# Antibody mutations at the surface of a Bacillus ArsR/SmtB regulator

The surface this antibody Fv covers is a patch of helices and connecting loops on a Bacillus metalloregulator, a transcription factor of the ArsR/SmtB family. One side is rich in arginine, lysine and histidine, while the other offers glutamines, a proline and small polar residues. All structures and binding effects here are computed estimates, still to be confirmed by experiment.

Target sequence: MKEMYEEITEVLKVLAHPIRLSLVEIMRKKGPTNATTMYGNLQMPQSTISRHLFKLRVAKIITGTRKGLEVFYEITENRTKAILSSLI

Starting Fv: VH: QVQLVQSGAEVKKPGASVKVSCKASGYTFTFYYINWVRQAPGQGLEWMGDIDARGGYTQYDKKFQGRVTMTRDTSISTAYMELSRLRSDDTAVYYCARFVDYKLLKNYLDVWGQGTTVTVSS VL: DIQMTQSPSFLSASVGDRVTITCRASQGINNVVAWYQQKPEKAPKRLIYAASNLESGVPSRFSGSGSGTEFTLTISSLQPEDFATYYCQQRKDTPLTFGQGTKLEIK

Here is the predicted structure of the unmutated complex.
Amino acid sequence: MKEMYEEITEVLKVLAHPIRLSLVEIMRKKGPTNATTMYGNLQMPQSTISRHLFKLRVAKIITGTRKGLEVFYEITENRTKAILSSLI
Amino acid sequence: QVQLVQSGAEVKKPGASVKVSCKASGYTFTFYYINWVRQAPGQGLEWMGDIDARGGYTQYDKKFQGRVTMTRDTSISTAYMELSRLRSDDTAVYYCARFVDYKLLKNYLDVWGQGTTVTVSS
Amino acid sequence: DIQMTQSPSFLSASVGDRVTITCRASQGINNVVAWYQQKPEKAPKRLIYAASNLESGVPSRFSGSGSGTEFTLTISSLQPEDFATYYCQQRKDTPLTFGQGTKLEIK
């Protein structure tokens, strides 16, 4: 129980950034999403987006899969999908 | 009513440092990056770097190698840019700007400070 | 670093003219481009974002186009208040680079 709350707290901490919320919401709505779509839709620097994707990846909220020359990102943390659908 | 208000003009000697402040109002300061852009007299716009107001993470143009430091104080919604070891070619107007490219925030309005003139003279 | 090469550097035109300013990126930047207008002694004002989207409150005579490496800003019928310097800016990656500017002088 204590360990479960610590896990949930870490997920919420990583999600507590407007850019990271936007990234996961794009992935929740569209499913697996390539980097080009994210950069273009958010109109933010690639290095900025990549840093936030890395934070989400390290927290195991998302995963990236290489398909040819592109990487597709998707949510792998089920609680994140539930949280977003409840709040939005 | 979104505003960025900068500190006043500065006159400095070569080798000194300058710290320009940028106070935000009318929006949630920690939701946005603050960018610093300068413009030498009669010249174009030059991006210097940015700071994530929430976490304090910074990115700088390599041109300012080791001379620029960007910070913020979230308790007073204020960003700072400090440029050290000033040279005469650092004479410029320094702007802070909130670049808004974040679709989910409902607008794409950039907001710029009024500019701070820094004059570096021997 | 991504270089933005803007042309022309200087443009003189009459009220009512159609003017076009071109910006070329040194590598593909998709549509991650903004256009700015700057009047003397004022901060820049964004006119266009995402290459072609008009900022709220900007007159419809302004338009943007392009993708990849070549972008244009067009003023369809020049007005006296359009005297200014215009900059493109790429936001694809840091450092965020501007074109060198186009000074538009009204005859």

Numbering runs sequentially along each chain, without an antibody numbering scheme. VH faces target residues A16 to S22 and S47 to H52, and also reaches N41 and Q43. VL covers target Q43 to S47. Each candidate is compared with the parent sequence, the best design up to that point.

1. Would VL V32Y with VL D93S disrupt binding to the target? Prediction: Yes, binding is disrupted. In the parent sequence, V32 in CDR-L1 rests against target Q43, and D93 in CDR-L3 against target Q46. The candidate has no reliably modelled pose. Tyrosine may crowd the site, but the two mutations cannot be judged separately.

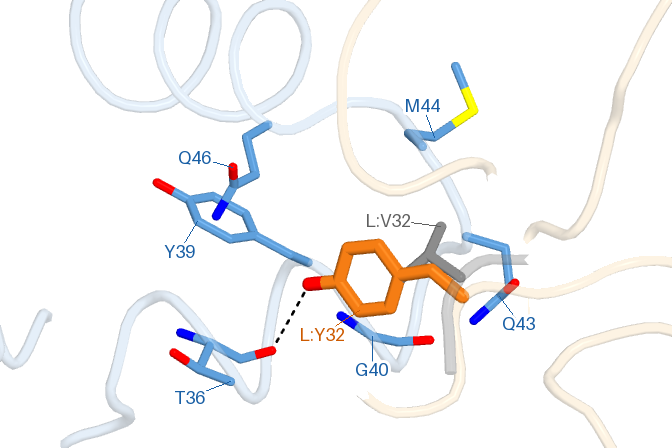
VL V32Y near target Y39, Q43 and Q46, with the old side chain gray, the new one orange and target residues blue. Only one of the repeated predictions is pictured each time, with dashes for its possible hydrogen bonds; the description keeps to bonds found in a majority of the models.

2. Would the VH Y33D candidate bind more weakly than the parent sequence, or more strongly? Prediction: More weakly, most likely. This CDR-H1 tyrosine lies against target I19 and T48 and hydrogen-bonds to R51 and H52. With aspartate, the binder's placement becomes uncertain, perhaps because a charge is poorly suited to the nonpolar I19.

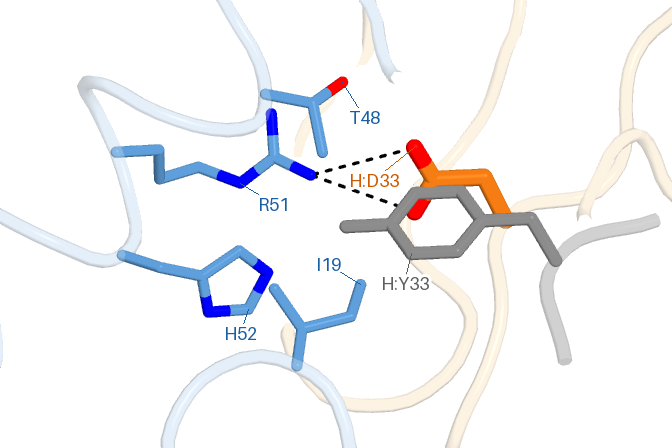
VH Y33D among target I19, T48, R51 and H52.

3. Does VH D52L with VL T94L weaken or strengthen the association? Prediction: Weakens it. VH D52 hydrogen-bonds to target H17, while VL T94 touches target P45 and hydrogen-bonds to S47. Leucine side chains can make neither bond, a plausible cost, although no dependable pose is available to check.

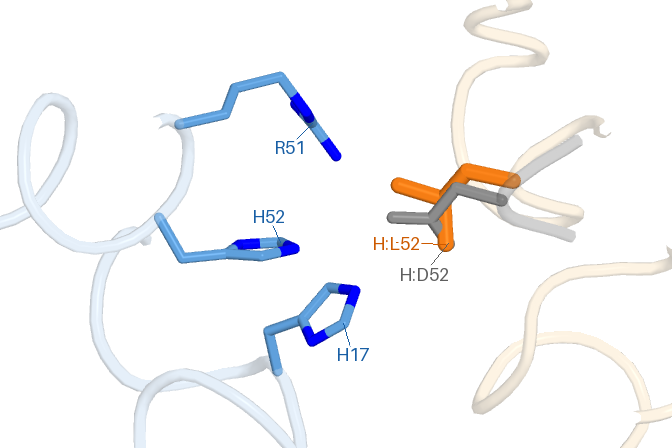
VH D52L, overlaid on the parent's pose, near target H17, R51 and H52.

4. Does the VH R54E candidate still hold onto the target as well as before? Prediction: Yes, and even better. The CDR-H2 arginine touches target H17 and hydrogen-bonds to the A16 backbone. Glutamate instead forms salt bridges with target R20 and K55. Matching this positive patch apparently outweighs the loss of hydrogen bonds from VH Y33, D52 and Q59. The mutation is carried forward.

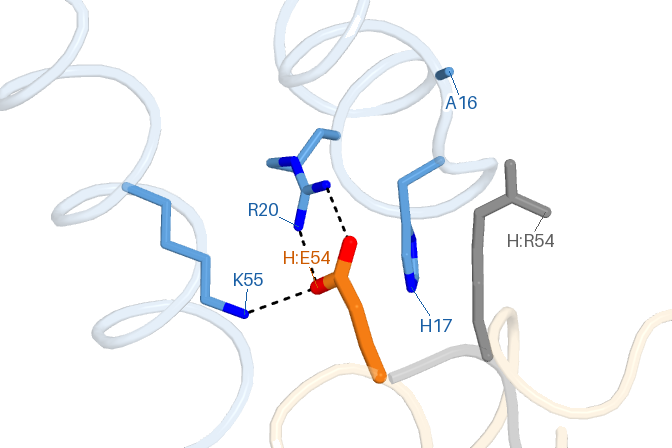
VH R54E beside target A16, H17, R20 and K55.

5. Is binding increased, decreased or unchanged by VH F31S with VH Y33S? Prediction: Decreased. At position 31, serine still touches target P18 and trades packing against H17 for a backbone hydrogen bond. At 33, it gives up contact with target T48 and a hydrogen bond to R51, which it now only grazes. VH Y102 also loses target I19 and M44. Removing both rings probably loosens the packing.

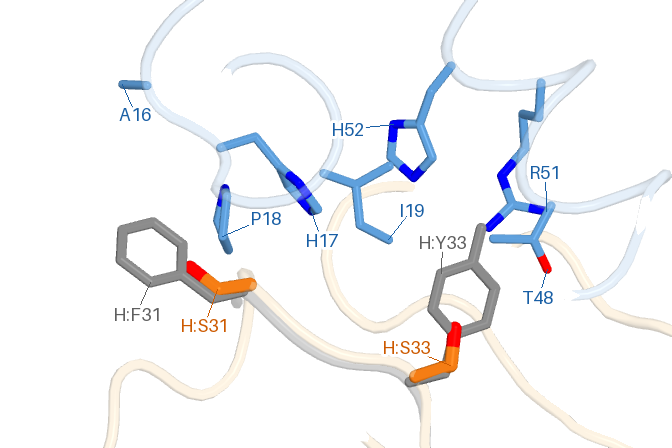
VH F31S and Y33S near target H17, P18, I19, T48 and R51.

6. Would VH D101G with VL K92F disrupt binding? Prediction: No, it greatly enhances binding. In CDR-H3, aspartate leans on target Q43, whereas glycine only skims L42 and Q43. In CDR-L3, phenylalanine keeps the backbone-to-backbone hydrogen bond with target Q46 and replaces lysine's other bond to it with packing. VL A50 gains a backbone hydrogen bond to target Q43, though VH Y102 loses target I19 and M44. Extra room around Q43 and a ring against Q46 could each help. Both mutations join the parent sequence.

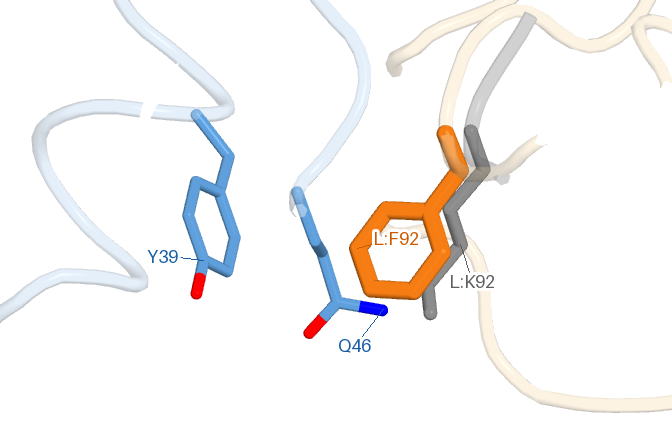
VL K92F beside target Y39 and Q46.

7. Would VL A50S make binding weaker or stronger? Prediction: Weaker, most likely. Serine in CDR-L2 keeps alanine's packing and backbone hydrogen bond with target Q43 and adds another hydrogen bond, while VH Y102 regains target I19. These contacts do not explain the decline.

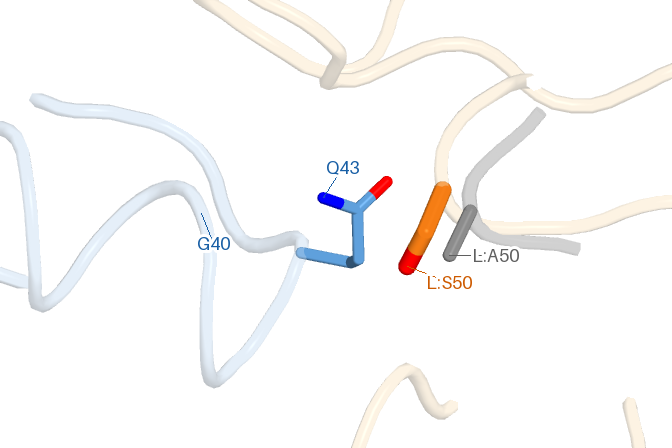
VL A50S beside target G40 and Q43.

8. Does VH Y57D weaken or strengthen the association? Prediction: It does neither. The CDR-H2 tyrosine lies against target R51, whereas aspartate forms a salt bridge with K55. VL T94 also gains a hydrogen bond to target S47. The trade seems even, and the parent sequence keeps tyrosine.

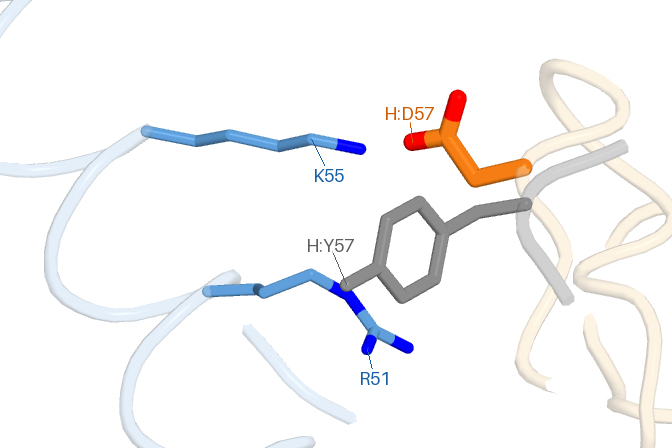
VH Y57D near target R51 and K55.

9. With VH F31E and VL F92W, does the binder hold on as well as before? Prediction: No, it holds on less well. Glutamate preserves the contact with target P18. Tryptophan, however, rests against target Y39 and loses both packing and the backbone hydrogen bond at Q46. That loss is a plausible cause, though the new VH charge may contribute.

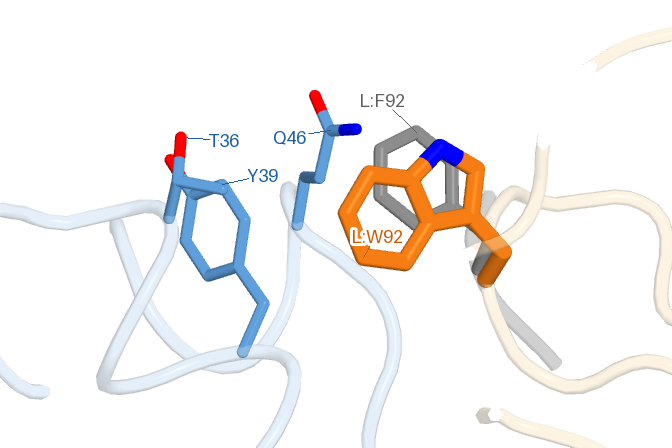
VL F92W near target T36, Y39 and Q46.

10. Does VL N31Q leave binding increased, decreased or unchanged? Prediction: Decreased. The CDR-L1 asparagine's hydrogen bond to target Q43 gives way to one involving backbone, and VH F31 picks up target H17. Glutamine carries the same amide on a longer arm, which may fit the spacing less well.

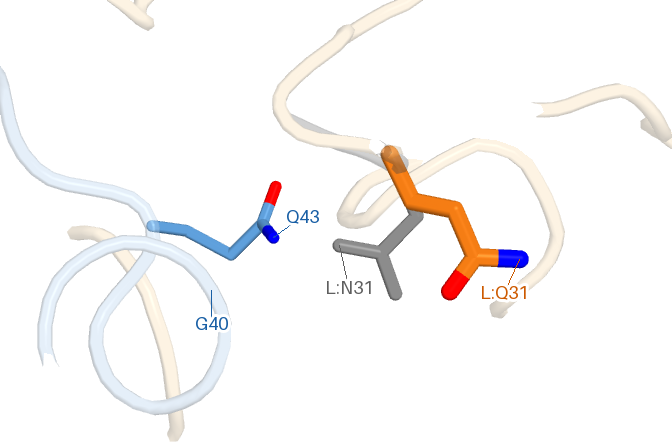
VL N31Q beside target G40 and Q43.

11. Would VH E54T disrupt binding? Prediction: Yes, binding suffers. Threonine touches target H17, as glutamate does, but loses the salt bridges to R20 and K55. A regained hydrogen bond from VH Q59 to target T48 apparently cannot make up for the missing charge.

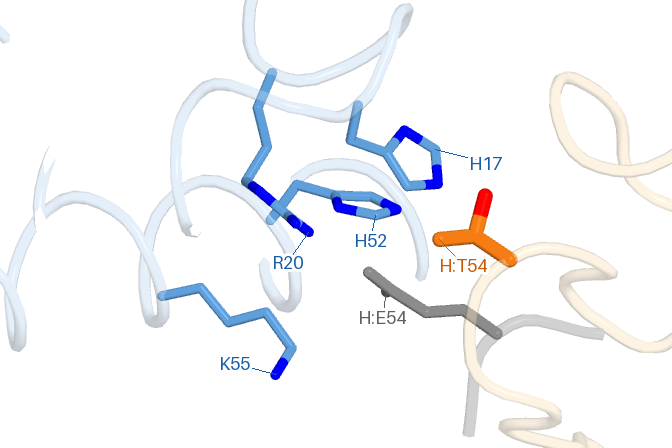
VH E54T among target H17, R20, H52 and K55.

12. Would the VH G55D candidate bind more weakly or more strongly? Prediction: More strongly, most likely. Glycine has no steady contact, while aspartate forms salt bridges with target R51 and K55. Another acidic side chain in CDR-H2 seems to complement the basic patch more fully. The mutation is carried forward.

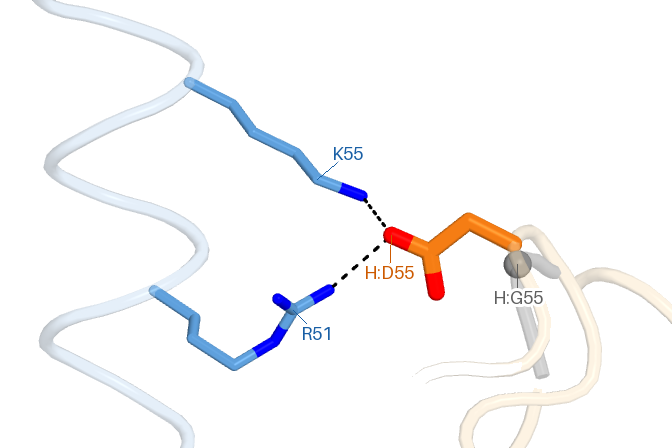
VH G55D beside target R51 and K55.

13. Does VL V32D weaken or strengthen the association? Prediction: Weakens it. Valine's packing against target Q43 becomes a hydrogen bond. Stripping water from a carboxylate is costly, and a neutral glutamine may not repay that cost.

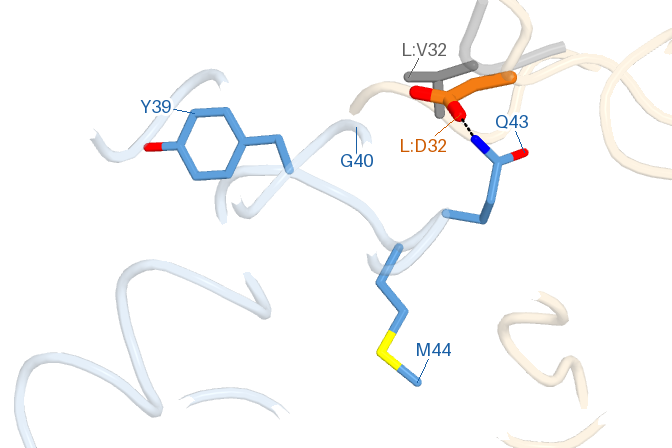
VL V32D near target Y39, G40, Q43 and M44.

14. With VH G101K and VL T94D, does the binder still hold on as well? Prediction: No, it holds on far less well. VH G101 brushes target L42, Q43 and M44, and VL T94 touches target P45 and hydrogen-bonds to S47. The candidate cannot be placed with confidence. Lysine may be too large, or aspartate may sit badly against the proline, or both.

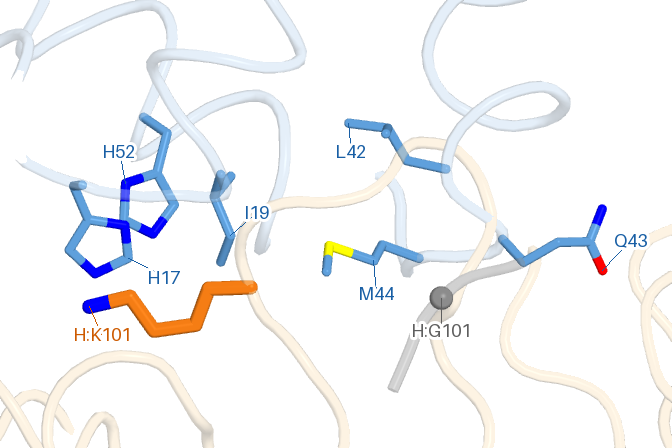
VH G101K, overlaid on the parent's pose, near target I19, L42, Q43 and M44.

15. Is binding increased, decreased or unchanged by VH T30L? Prediction: Unchanged. Threonine and leucine alike scarcely reach target H17, so this CDR-H1 position is probably too peripheral to matter much. Threonine stays.

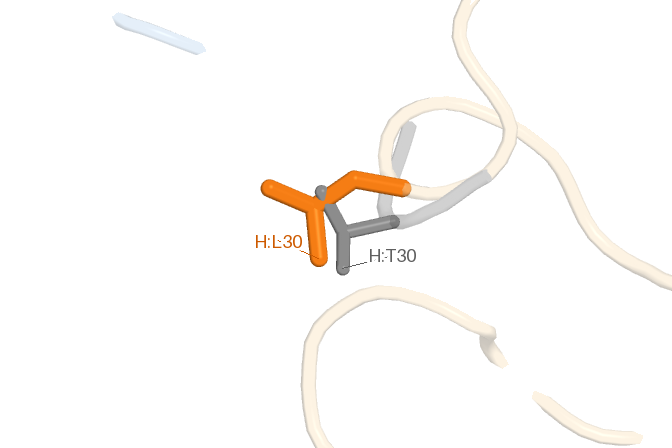
VH T30L, with no target residue close enough to draw.

16. Would VL V33I disrupt binding? Prediction: No, binding looks undisturbed. Both of these similar side chains leave the CDR-L1 position in only glancing contact with target Q43. VH L104 gains a contact with target P18, without evident benefit. Valine stays.

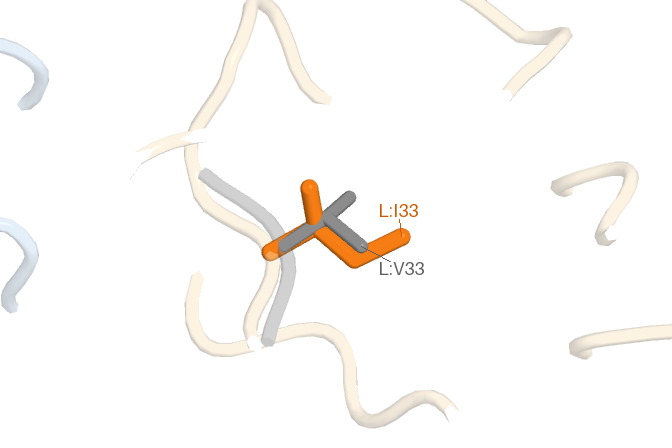
VL V33I, with no target residue near enough to show.

17. Would VH E54D make binding weaker or stronger? Prediction: Probably neither; the two are roughly equal. The shorter aspartate still touches target H17 but loses the salt bridges to R20 and K55. Hydrogen bonds return from VH D52 to target H17 and from VH Q59 to target T48. These bonds, the retained negative charge and the neighboring VH D55 may cushion the loss. Glutamate stays.

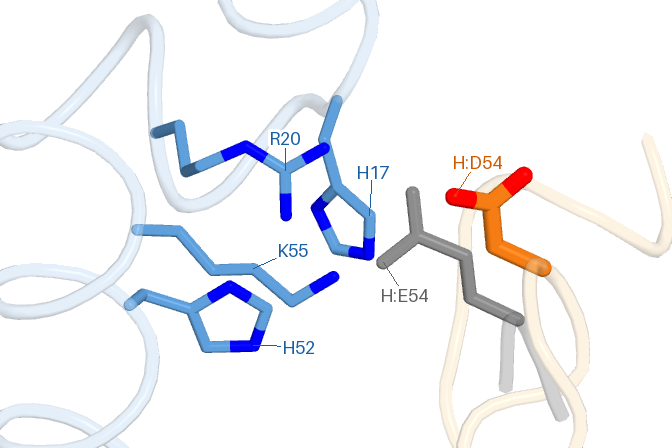
VH E54D among target H17, R20, H52 and K55.

18. Does VH Y33N weaken or strengthen the association? Prediction: It does neither. Tyrosine lies against target I19 and T48 and hydrogen-bonds to H52, whereas asparagine only grazes T48. Packing against target H17 shifts from VH E54 to VH F31. The contacts do not explain why so much can be given up. The parent sequence is retained.

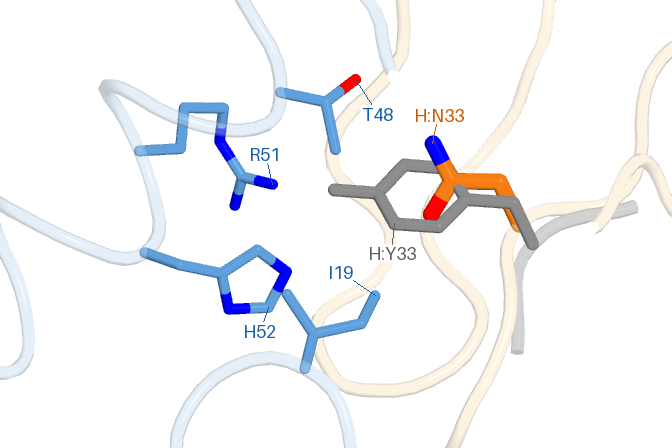
VH Y33N among target I19, T48, R51 and H52.

The best design overall is candidate 12, which carries VH R54E, G55D and D101G with VL K92F. It is predicted to bind far better than the starting Fv, and its interface is modelled with confidence.

Final Fv: VH: QVQLVQSGAEVKKPGASVKVSCKASGYTFTFYYINWVRQAPGQGLEWMGDIDAEDGYTQYDKKFQGRVTMTRDTSISTAYMELSRLRSDDTAVYYCARFVGYKLLKNYLDVWGQGTTVTVSS VL: DIQMTQSPSFLSASVGDRVTITCRASQGINNVVAWYQQKPEKAPKRLIYAASNLESGVPSRFSGSGSGTEFTLTISSLQPEDFATYYCQQRFDTPLTFGQGTKLEIK

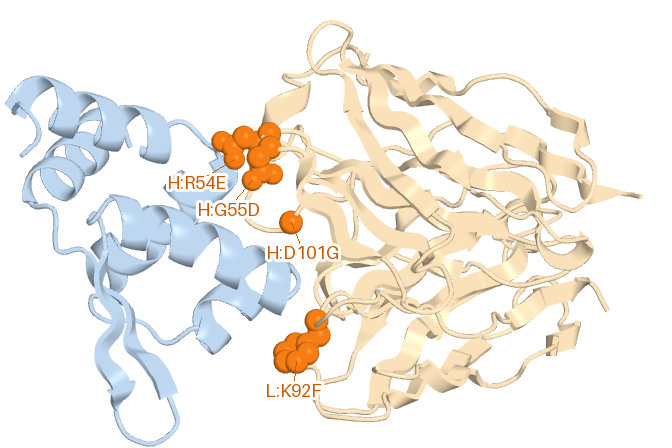
The final complex, with the target pale blue, the binder pale orange and side chains that differ from the start as orange spheres.

Opposite target R20, R51 and K55, the predictions favor an acidic CDR-H2, where VH D52, E54 and D55 all form salt bridges. At VH 54, glutamate does better than arginine or threonine, and aspartate matches it when VH D55 is present. Nearby, VH F31, Y33 and Y57 supply packing, although asparagine at 33 or aspartate at 57 is tolerated.

Along target Q43 to S47, the predictions favor a close fit over extra polar groups. Target Q43 is best met by the short amide of VL N31 and the small nonpolar VL V32 and A50. Glycine at VH 101 and phenylalanine at VL 92, against target Q46, are favored as a pair. VL T94 and L96 cover target P45, while VL T94 and VH Q59 hydrogen-bond to target S47.

The predictions argue against aspartate at VH 33 or VL 32, serine at VL 50 and glutamine at VL 31. They also disfavor several pairs whose members are untested alone: serines at VH 31 and 33, leucines at VH 52 and VL 94, VL V32Y with D93S, VH F31E with VL F92W and, above all, VH G101K with VL T94D.